Lys113 stands out at this site: among the target residues the binder meets, it is the only one with a positive charge. The others are mostly in a nearby loop running from Asp36 through Asn38, Thr39, Leu41, Tyr42, Ser43 and Pro44 to Glu45, with Ser48 and Ile52 on a helix just beyond. The target is a RidA family protein from Rhodobacterales.

Target sequence: MVNSIYSKNLPTHENPIPHAAKVNNLIMSSAISGKDKNTGLYSPEKESQIKIAFKYFRELLASCNCSPQDVIKIDMFFQDKNDRTLVNKFWEETYPNINLRPARHSHQSALPKGCIFQITFTALKKD

What meets this surface? A minibinder of 63 residues, which uses its second and third helices. Its Asp38 and Glu41 both form salt bridges with the target's Lys113, pairing negative charge with positive.

Starting binder sequence: GRSREEIAREIARLFREGVTADKEERVRILRRLSRIADAVEDDPELYELARAAMVVLWDLHLQ

Predicted starting complex, target first:
Amino acid sequence: MVNSIYSKNLPTHENPIPHAAKVNNLIMSSAISGKDKNTGLYSPEKESQIKIAFKYFRELLASCNCSPQDVIKIDMFFQDKNDRTLVNKFWEETYPNINLRPARHSHQSALPKGCIFQITFTALKKD
Amino acid sequence: GRSREEIAREIARLFREGVTADKEERVRILRRLSRIADAVEDDPELYELARAAMVVLWDLHLQ
């Protein structure tokens, strides 16, 4: 019933969890952060972490045979919720058509040391 | 431990090496600077020096 999805293009989770899970056409992701795969570190610059997280967001969707257009909800998690406006540049780049944007909800959350931003998404893949 | 001056000199040396390093060497330098930043997180002057070095080297790393 549930199919686990692991992407070689994203950092491996430290816990034994997949990058996403699929039931029929419904896909839900685990946390996506701006942890750089090569260094294993978070950039000290918030914009760089957000940029990397959006890159991994696109790559994970591709691994799920989806595109950003299949996403219906994005949950965003911030160490400091005041940082939510820093996302808008990348958000508008990904979703330039105001009428085709998924739902978006920002949360303040305790994140790992150095991590300022995480995403999870819910997607409905079209046949 | 090491004096504040010794730490500052190490940060400066790592920065100079990192600017001309290849990708693999720059990754190692970034990891070292991250450890230094953690070790000096309660010293604002040294922390900011390490952070400034990392900001520049991260830009080179990500291009």

How are the results known? Structures and outcomes alike are computed, not measured: the effect of each swap is inferred from how a structure prediction model rates the interface. Each mutant is compared with the best design so far, which at first is the starting binder.

## Mutant 1: Leu30Trp and Arg31Val

May I ask whether swapping Leu30Trp and Arg31Val together is bad news for the binding of the binder?

Yes, the prediction is very bad news, and the starting binder remains the best design so far. Both residues are on helix 2. Leu30 only grazes the target's Thr39 and Leu41, but Arg31 does more: its side chain hydrogen-bonds to the backbone of Asn38 and Thr39 and lies against Thr39. With both swaps in place, the model finds no placement it trusts, so there are no new contacts to compare. Valine has no polar group with which to replace arginine's hydrogen bonds, which may be part of the trouble, though the pair can't be separated.

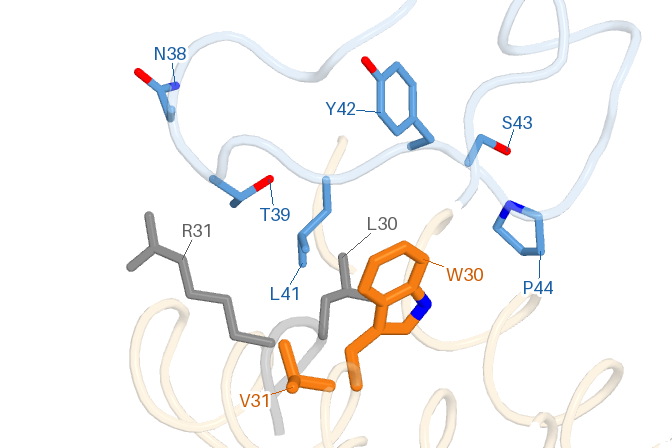
Close-up of Leu30Trp and Arg31Val, with the old side chains in gray, the new ones in orange and the target's Asn38, Thr39, Leu41, Tyr42, Ser43 and Pro44 in blue. Each close-up shows one of several predicted models, with close polar atoms joined by dashes; the description keeps to bonds found in a majority of the models.

## Mutant 2: His61Asn

If you have time, could you check whether His61Asn gives the target a stronger partner than the best design so far?

No, it is predicted to be a much weaker one, and His61 stays. This histidine, near the end of helix 3, hydrogen-bonds to the target's Asp36 and packs against Thr39. The mutant has no reliable modelled pose, so what asparagine would touch is unknown. Asparagine is polar too, but smaller and without the ring, so it may not serve both neighbors as histidine does. As this swap is made alone, the predicted loss belongs to it.

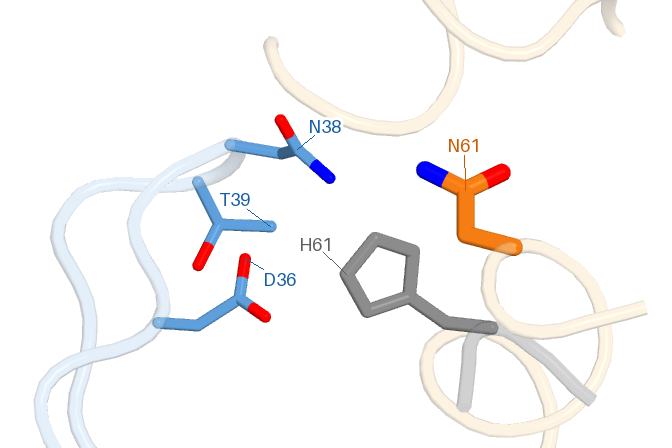
Close-up of His61Asn beside the target's Asp36, Asn38 and Thr39.

## Mutant 3: Val27Asn and His61Thr

With respect to the target, is the mutant carrying Val27Asn and His61Thr expected to bind more tightly than the best design so far?

No; predicted binding is far weaker, and neither swap is kept. Val27, on helix 2, packs against the target's Asn38 and Thr39, while His61 contacts Asp36 and Thr39 from helix 3. Once more the model settles on no dependable complex. Asparagine puts a polar group where a greasy one sat, and threonine is smaller than histidine; either change could hurt, and this mutant can't say how much each contributes.

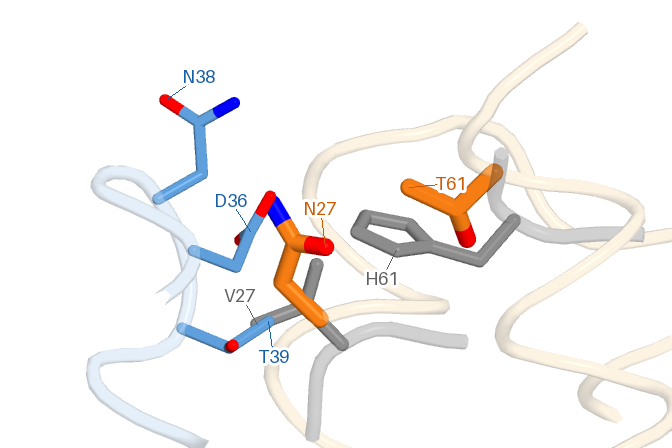
Close-up of Val27Asn and His61Thr, with the target's Asp36, Asn38 and Thr39.

## Mutant 4: Val27Met and Arg31Lys

Do Val27Met and Arg31Lys, made together, reduce the binder's predicted affinity for the target?

Yes, predicted affinity seems to fall sharply, and the starting binder is still the best design so far. These swaps look milder on paper: methionine is greasy like valine, and lysine keeps arginine's positive charge. Yet the model again has no pose it stands behind. Lysine has fewer hydrogen-bonding groups than arginine, so it may not hold the backbone of both Asn38 and Thr39. Methionine's part in the result remains open.

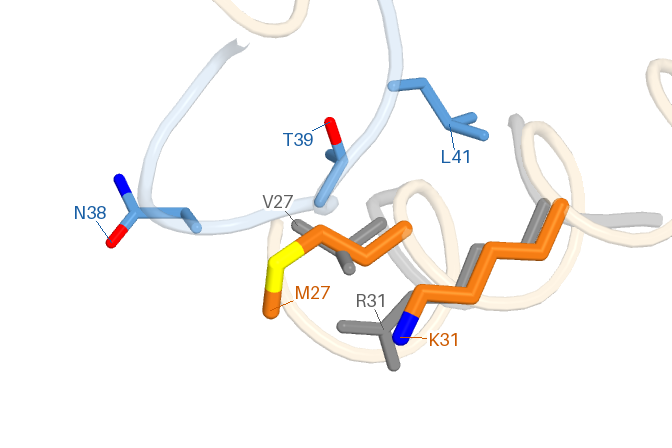
Close-up of Val27Met and Arg31Lys, with the target's Asn38, Thr39 and Leu41.

## Mutant 5: Leu30Met

Would you mind telling me whether Leu30Met, on its own, is bad news for the binding of the binder?

Yes, it is predicted to be bad news, though less severe than for the mutants above. Leu30 stays. The contacts don't explain this one: leucine only brushes the target's Thr39 and Leu41, whereas methionine packs properly against Thr39. A fuller contact at one residue evidently doesn't guarantee a better predicted interface.

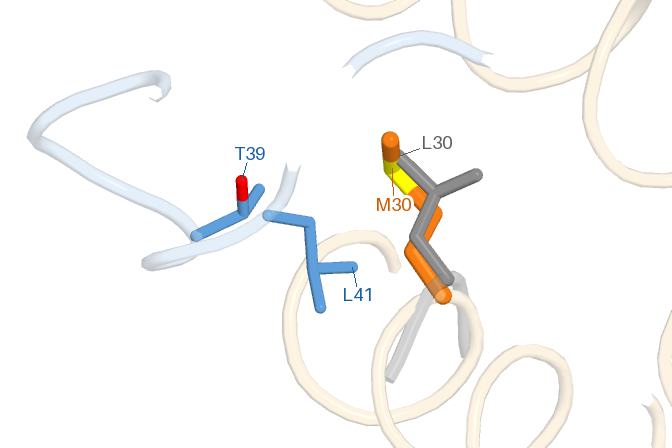
Close-up of Leu30Met, with the target's Thr39 and Leu41.

## Mutant 6: Asp59Arg

Could you check for me whether Asp59Arg gives the target a stronger partner than the best design so far?

Yes, a stronger partner, by prediction, and the swap is carried forward. Asp59, on helix 3, sits close to the target's Glu45, so two negative charges face each other. Arginine reverses the binder's charge and forms a salt bridge with Glu45. Replacing repulsion with attraction is the likely reason for the gain. The binder's Trp58 next door also picks up packing against Thr39.

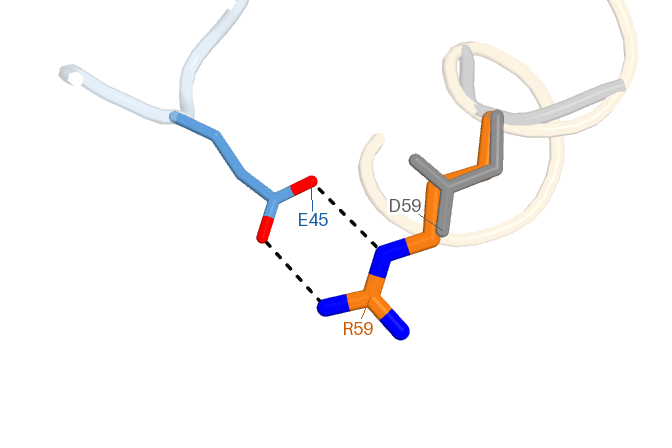
Close-up of Asp59Arg beside the target's Glu45.

## Mutant 7: Val27Ile and Trp58Phe

Is the mutant with Val27Ile and Trp58Phe, built on Arg59, expected to bind the target more tightly than the best design so far?

Yes, it is predicted to bind more tightly, and both swaps are carried forward. Ile27 packs against the target's Asn38 and Thr39, just as valine does. On helix 3, Trp58 lies across Asp36, Thr39, Leu41, Tyr42, Ser43 and Pro44; Phe58 keeps all of these except Thr39. The binder's Met54 now packs against Pro44 as well. Phenylalanine is smaller than tryptophan but still aromatic, which may be why it covers most of the same loop. Which swap brings the gain can't be told.

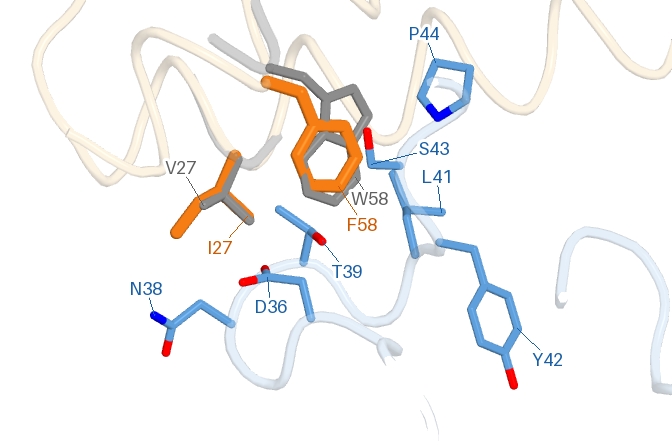
Close-up of Val27Ile and Trp58Phe, with the target's Asp36, Asn38, Thr39, Leu41, Tyr42, Ser43 and Pro44.

## Mutant 8: Met54Tyr and Arg59His

Do Met54Tyr and Arg59His together reduce the binder's predicted affinity for the target?

Yes, predicted affinity seems to drop by a large margin, so Met54 and Arg59 remain. Tyr54 looks busy: it packs against the target's Leu41 and Pro44, and its side chain hydrogen-bonds to the backbone of Tyr42. The costs appear elsewhere. His59 merely skims Glu45 where arginine held a salt bridge, Arg51 loses its hydrogen bond and packing at Pro44, and Leu62 comes away from Ile52. The new contacts may not repay those losses, but the two swaps can't be judged apart.

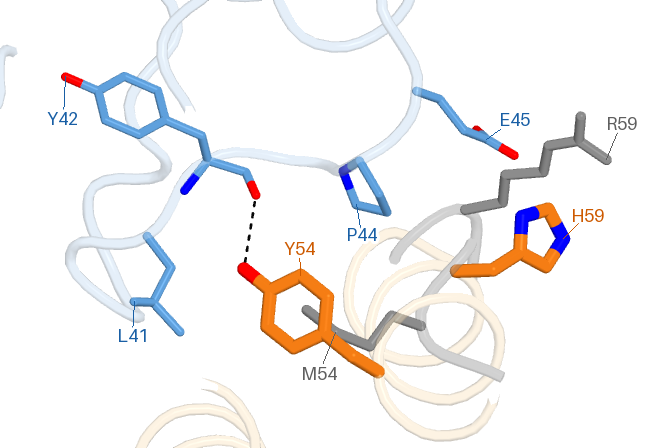
Close-up of Met54Tyr and Arg59His, with the target's Leu41, Tyr42, Pro44 and Glu45.

## Mutant 9: Glu24Pro and Leu49Gln

I wonder, if you don't mind my asking, whether Glu24Pro with Leu49Gln is bad news for the binding of the binder?

No, the prediction is neither good news nor bad, and the best design so far is unchanged. Glu24 is on helix 2 and Leu49 on helix 3, and neither has a steady contact with the target before or after the swap. Proline often disturbs helices, yet no predicted penalty shows here.

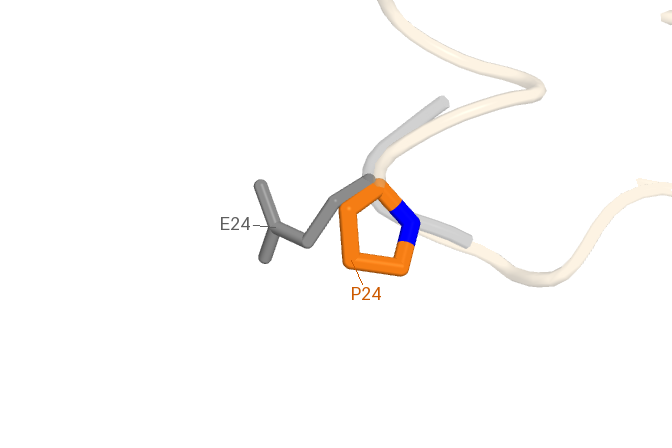
Close-up of Glu24Pro, with no target residue near enough to be drawn.

## Mutant 10: Glu25Thr

When you have a moment, could you see whether Glu25Thr makes a stronger partner for the target than the best design so far?

No, the prediction is an equivalent one, and Glu25 stays. This helix 2 position has no lasting contact with the target, whether it holds glutamate or threonine. Removing a negative charge here has little to act on at the interface.

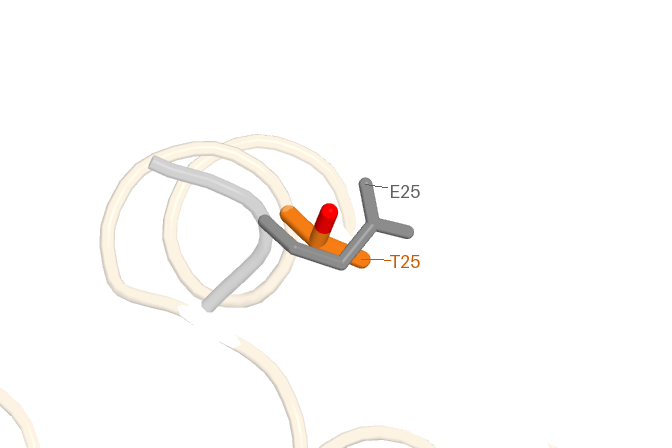
Close-up of Glu25Thr, with no target residue near enough to be drawn.

## Mutant 11: Leu30Phe and Arg59Leu

Against this target, is the mutant with Leu30Phe and Arg59Leu predicted to bind more tightly than the best design so far?

No; predicted binding is much weaker, and both swaps are dropped. Phe30 packs against the target's Leu41 and Pro44, which is more than leucine manages. Leu59, however, has no charge to offer Glu45, and the salt bridge is gone. Helix 2's contacts also change: Ile27 and Arg31 both gain packing on Leu41, but Ile27 leaves Asn38 and Arg31 gives up its hydrogen bonds to the backbone of Asn38 and Thr39. Lys23 picks up one to Asn38's backbone. Lost polar contacts may outweigh the added greasy ones, though neither swap can be singled out.

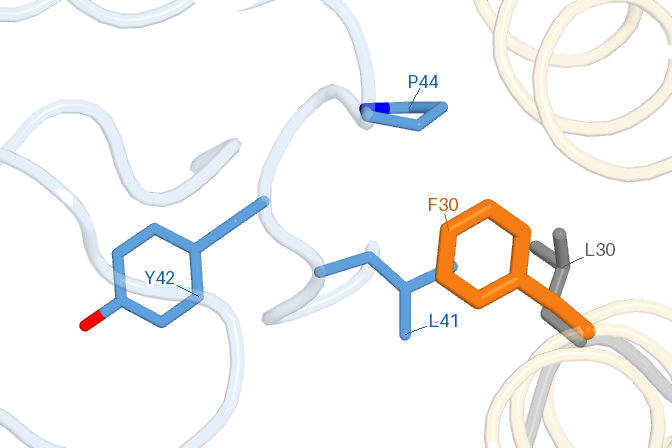
Close-up of Leu30Phe, with the old binder laid onto the new pose and the target's Leu41, Tyr42 and Pro44 drawn.

## Mutant 12: Arg28Glu

Does Arg28Glu reduce the binder's predicted affinity for the target?

No, predicted affinity seems steady, and Arg28 stays. The swap reverses a charge on helix 2, but neither side chain holds a steady contact with the target. Compare position 59, where a reversed charge faces Glu45 directly: a charge probably matters most when it has a partner within reach.

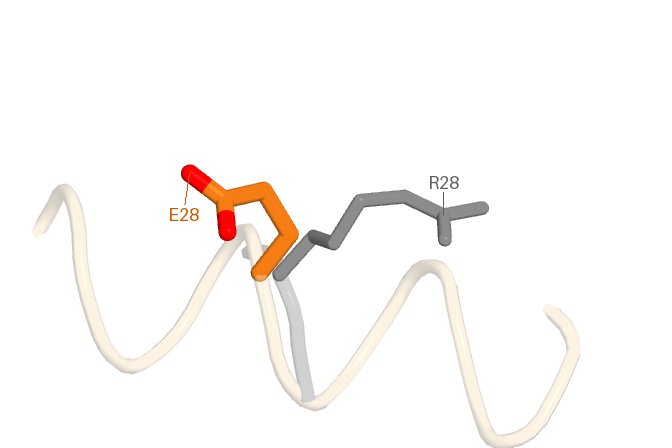
Close-up of Arg28Glu, with no target residue near enough to be drawn.

## Mutant 13: Thr20Val

May I ask whether Thr20Val is bad news for the binding of the binder?

No, it is predicted to be neither good nor bad, and Thr20 stays. It sits on helix 1, and neither threonine nor valine makes a steady contact with the target. The two are close in size, so a small effect is no surprise.

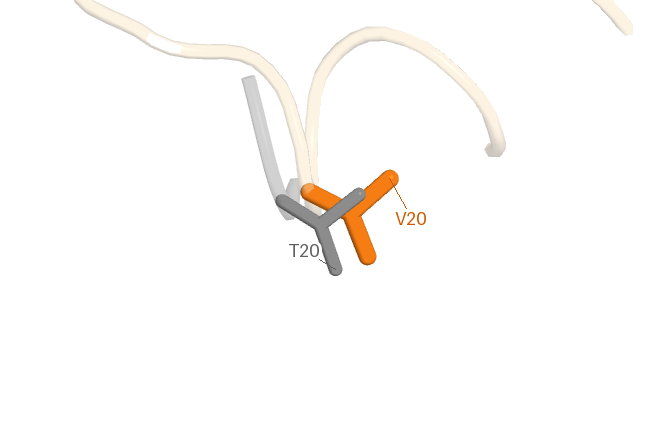
Close-up of Thr20Val, with no target residue near enough to be drawn.

## Mutant 14: Ile27Arg

Could you look into whether Ile27Arg gives the target a stronger partner than the best design so far?

No, a much weaker one is predicted, and Ile27 stays. Arg27 still packs against the target's Asn38 and Thr39, so the list of neighbors is the same. What changes is the chemistry: a long, charged side chain replaces a compact, greasy one. Nearby, Arg31 loses its hydrogen bond to Asn38's backbone, perhaps because of this new neighbor. This swap is made alone, so the predicted loss is its own.

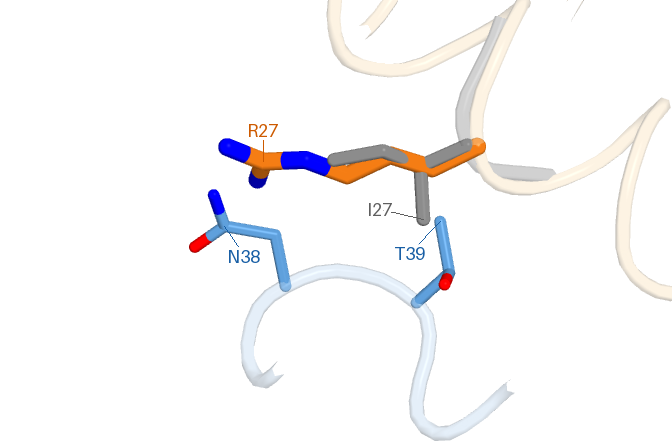
Close-up of Ile27Arg, with the target's Asn38 and Thr39.

## Mutant 15: Arg51Lys and Leu62Val

Is the mutant with Arg51Lys and Leu62Val expected to hold the target more tightly than the best design so far?

No; predicted binding is weaker, and both original residues stay. Lys51 still packs against the target's Pro44 but loses arginine's hydrogen bond to that residue's backbone. Val62, shorter than leucine, no longer packs against Ile52 and only just meets Asp36. Both losses fit the result, and their shares can't be divided.

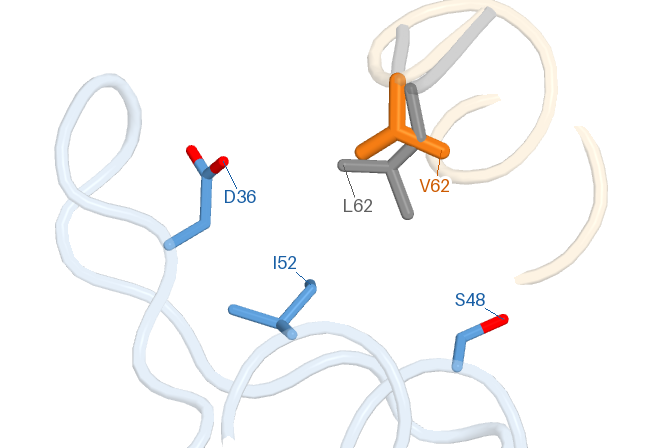
Close-up of Leu62Val, with the target's Asp36, Ser48 and Ile52.

## Mutant 16: Glu17Ala and Arg28Glu

Do Glu17Ala and Arg28Glu together reduce the binder's predicted affinity for the target?

No, predicted affinity seems steady, and neither swap is adopted. Glu17 is on helix 1 and Arg28 on helix 2, and no steady contact with the target exists at either position, before or after. Arg28Glu also makes no clear difference when made alone.

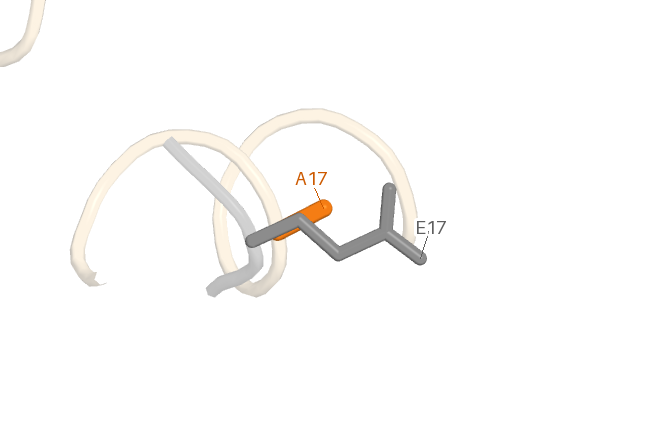
Close-up of Glu17Ala, with no target residue near enough to be drawn.

## The best design overall

Which design finishes ahead? It is the mutant with Val27Ile, Trp58Phe and Asp59Arg, predicted to be far better than the starting binder, with a confidently modelled interface.

Final binder sequence: GRSREEIAREIARLFREGVTADKEERIRILRRLSRIADAVEDDPELYELARAAMVVLFRLHLQ

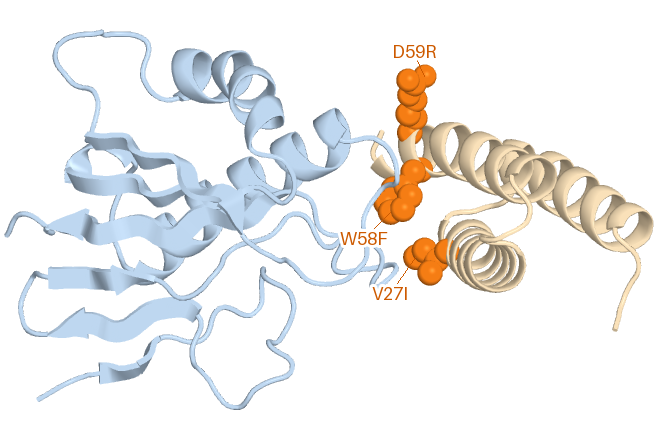
The whole final complex, with the target in pale blue, the binder in pale orange and the side chains that differ from the start as orange spheres.

## What this target wants from a binder

Which positions carry the interface? On helix 2, the predictions favor a compact, greasy residue at 27, against Asn38 and Thr39. Isoleucine is in the best design, and arginine alone is predicted to be much worse; asparagine and methionine also do badly, but only in pairs. Position 31 seems to want arginine for the backbone of Asn38 and Thr39, although valine and lysine were tried only alongside other swaps. Leucine is the safest choice at 30, where bulkier or more extended side chains gain contacts without a predicted benefit.

On helix 3, position 59 wants a positive charge facing Glu45, and arginine is the best supported choice. Position 58 suits a broad aromatic residue lying over the loop from Asp36 to Pro44. Histidine at 61 looks hard to replace. Arginine at 51, methionine at 54 and leucine at 62 are also worth keeping, with less certainty, since their replacements came only in pairs.

What remains untested? Ser34 against Leu41, Val55 against Pro44 and Glu45, and the salt bridges from Asp38 and Glu41 to Lys113 are all in the final model, but no swap probes them.

What should be avoided? The predictions warn against negative charge beside Glu45, charge at position 27, and trading established hydrogen bonds or salt bridges for extra packing. Positions 17, 20, 24, 25, 28 and 49, which don't steadily touch the target, appear tolerant of the swaps tried, so they are unlikely places to look for stronger predicted binding.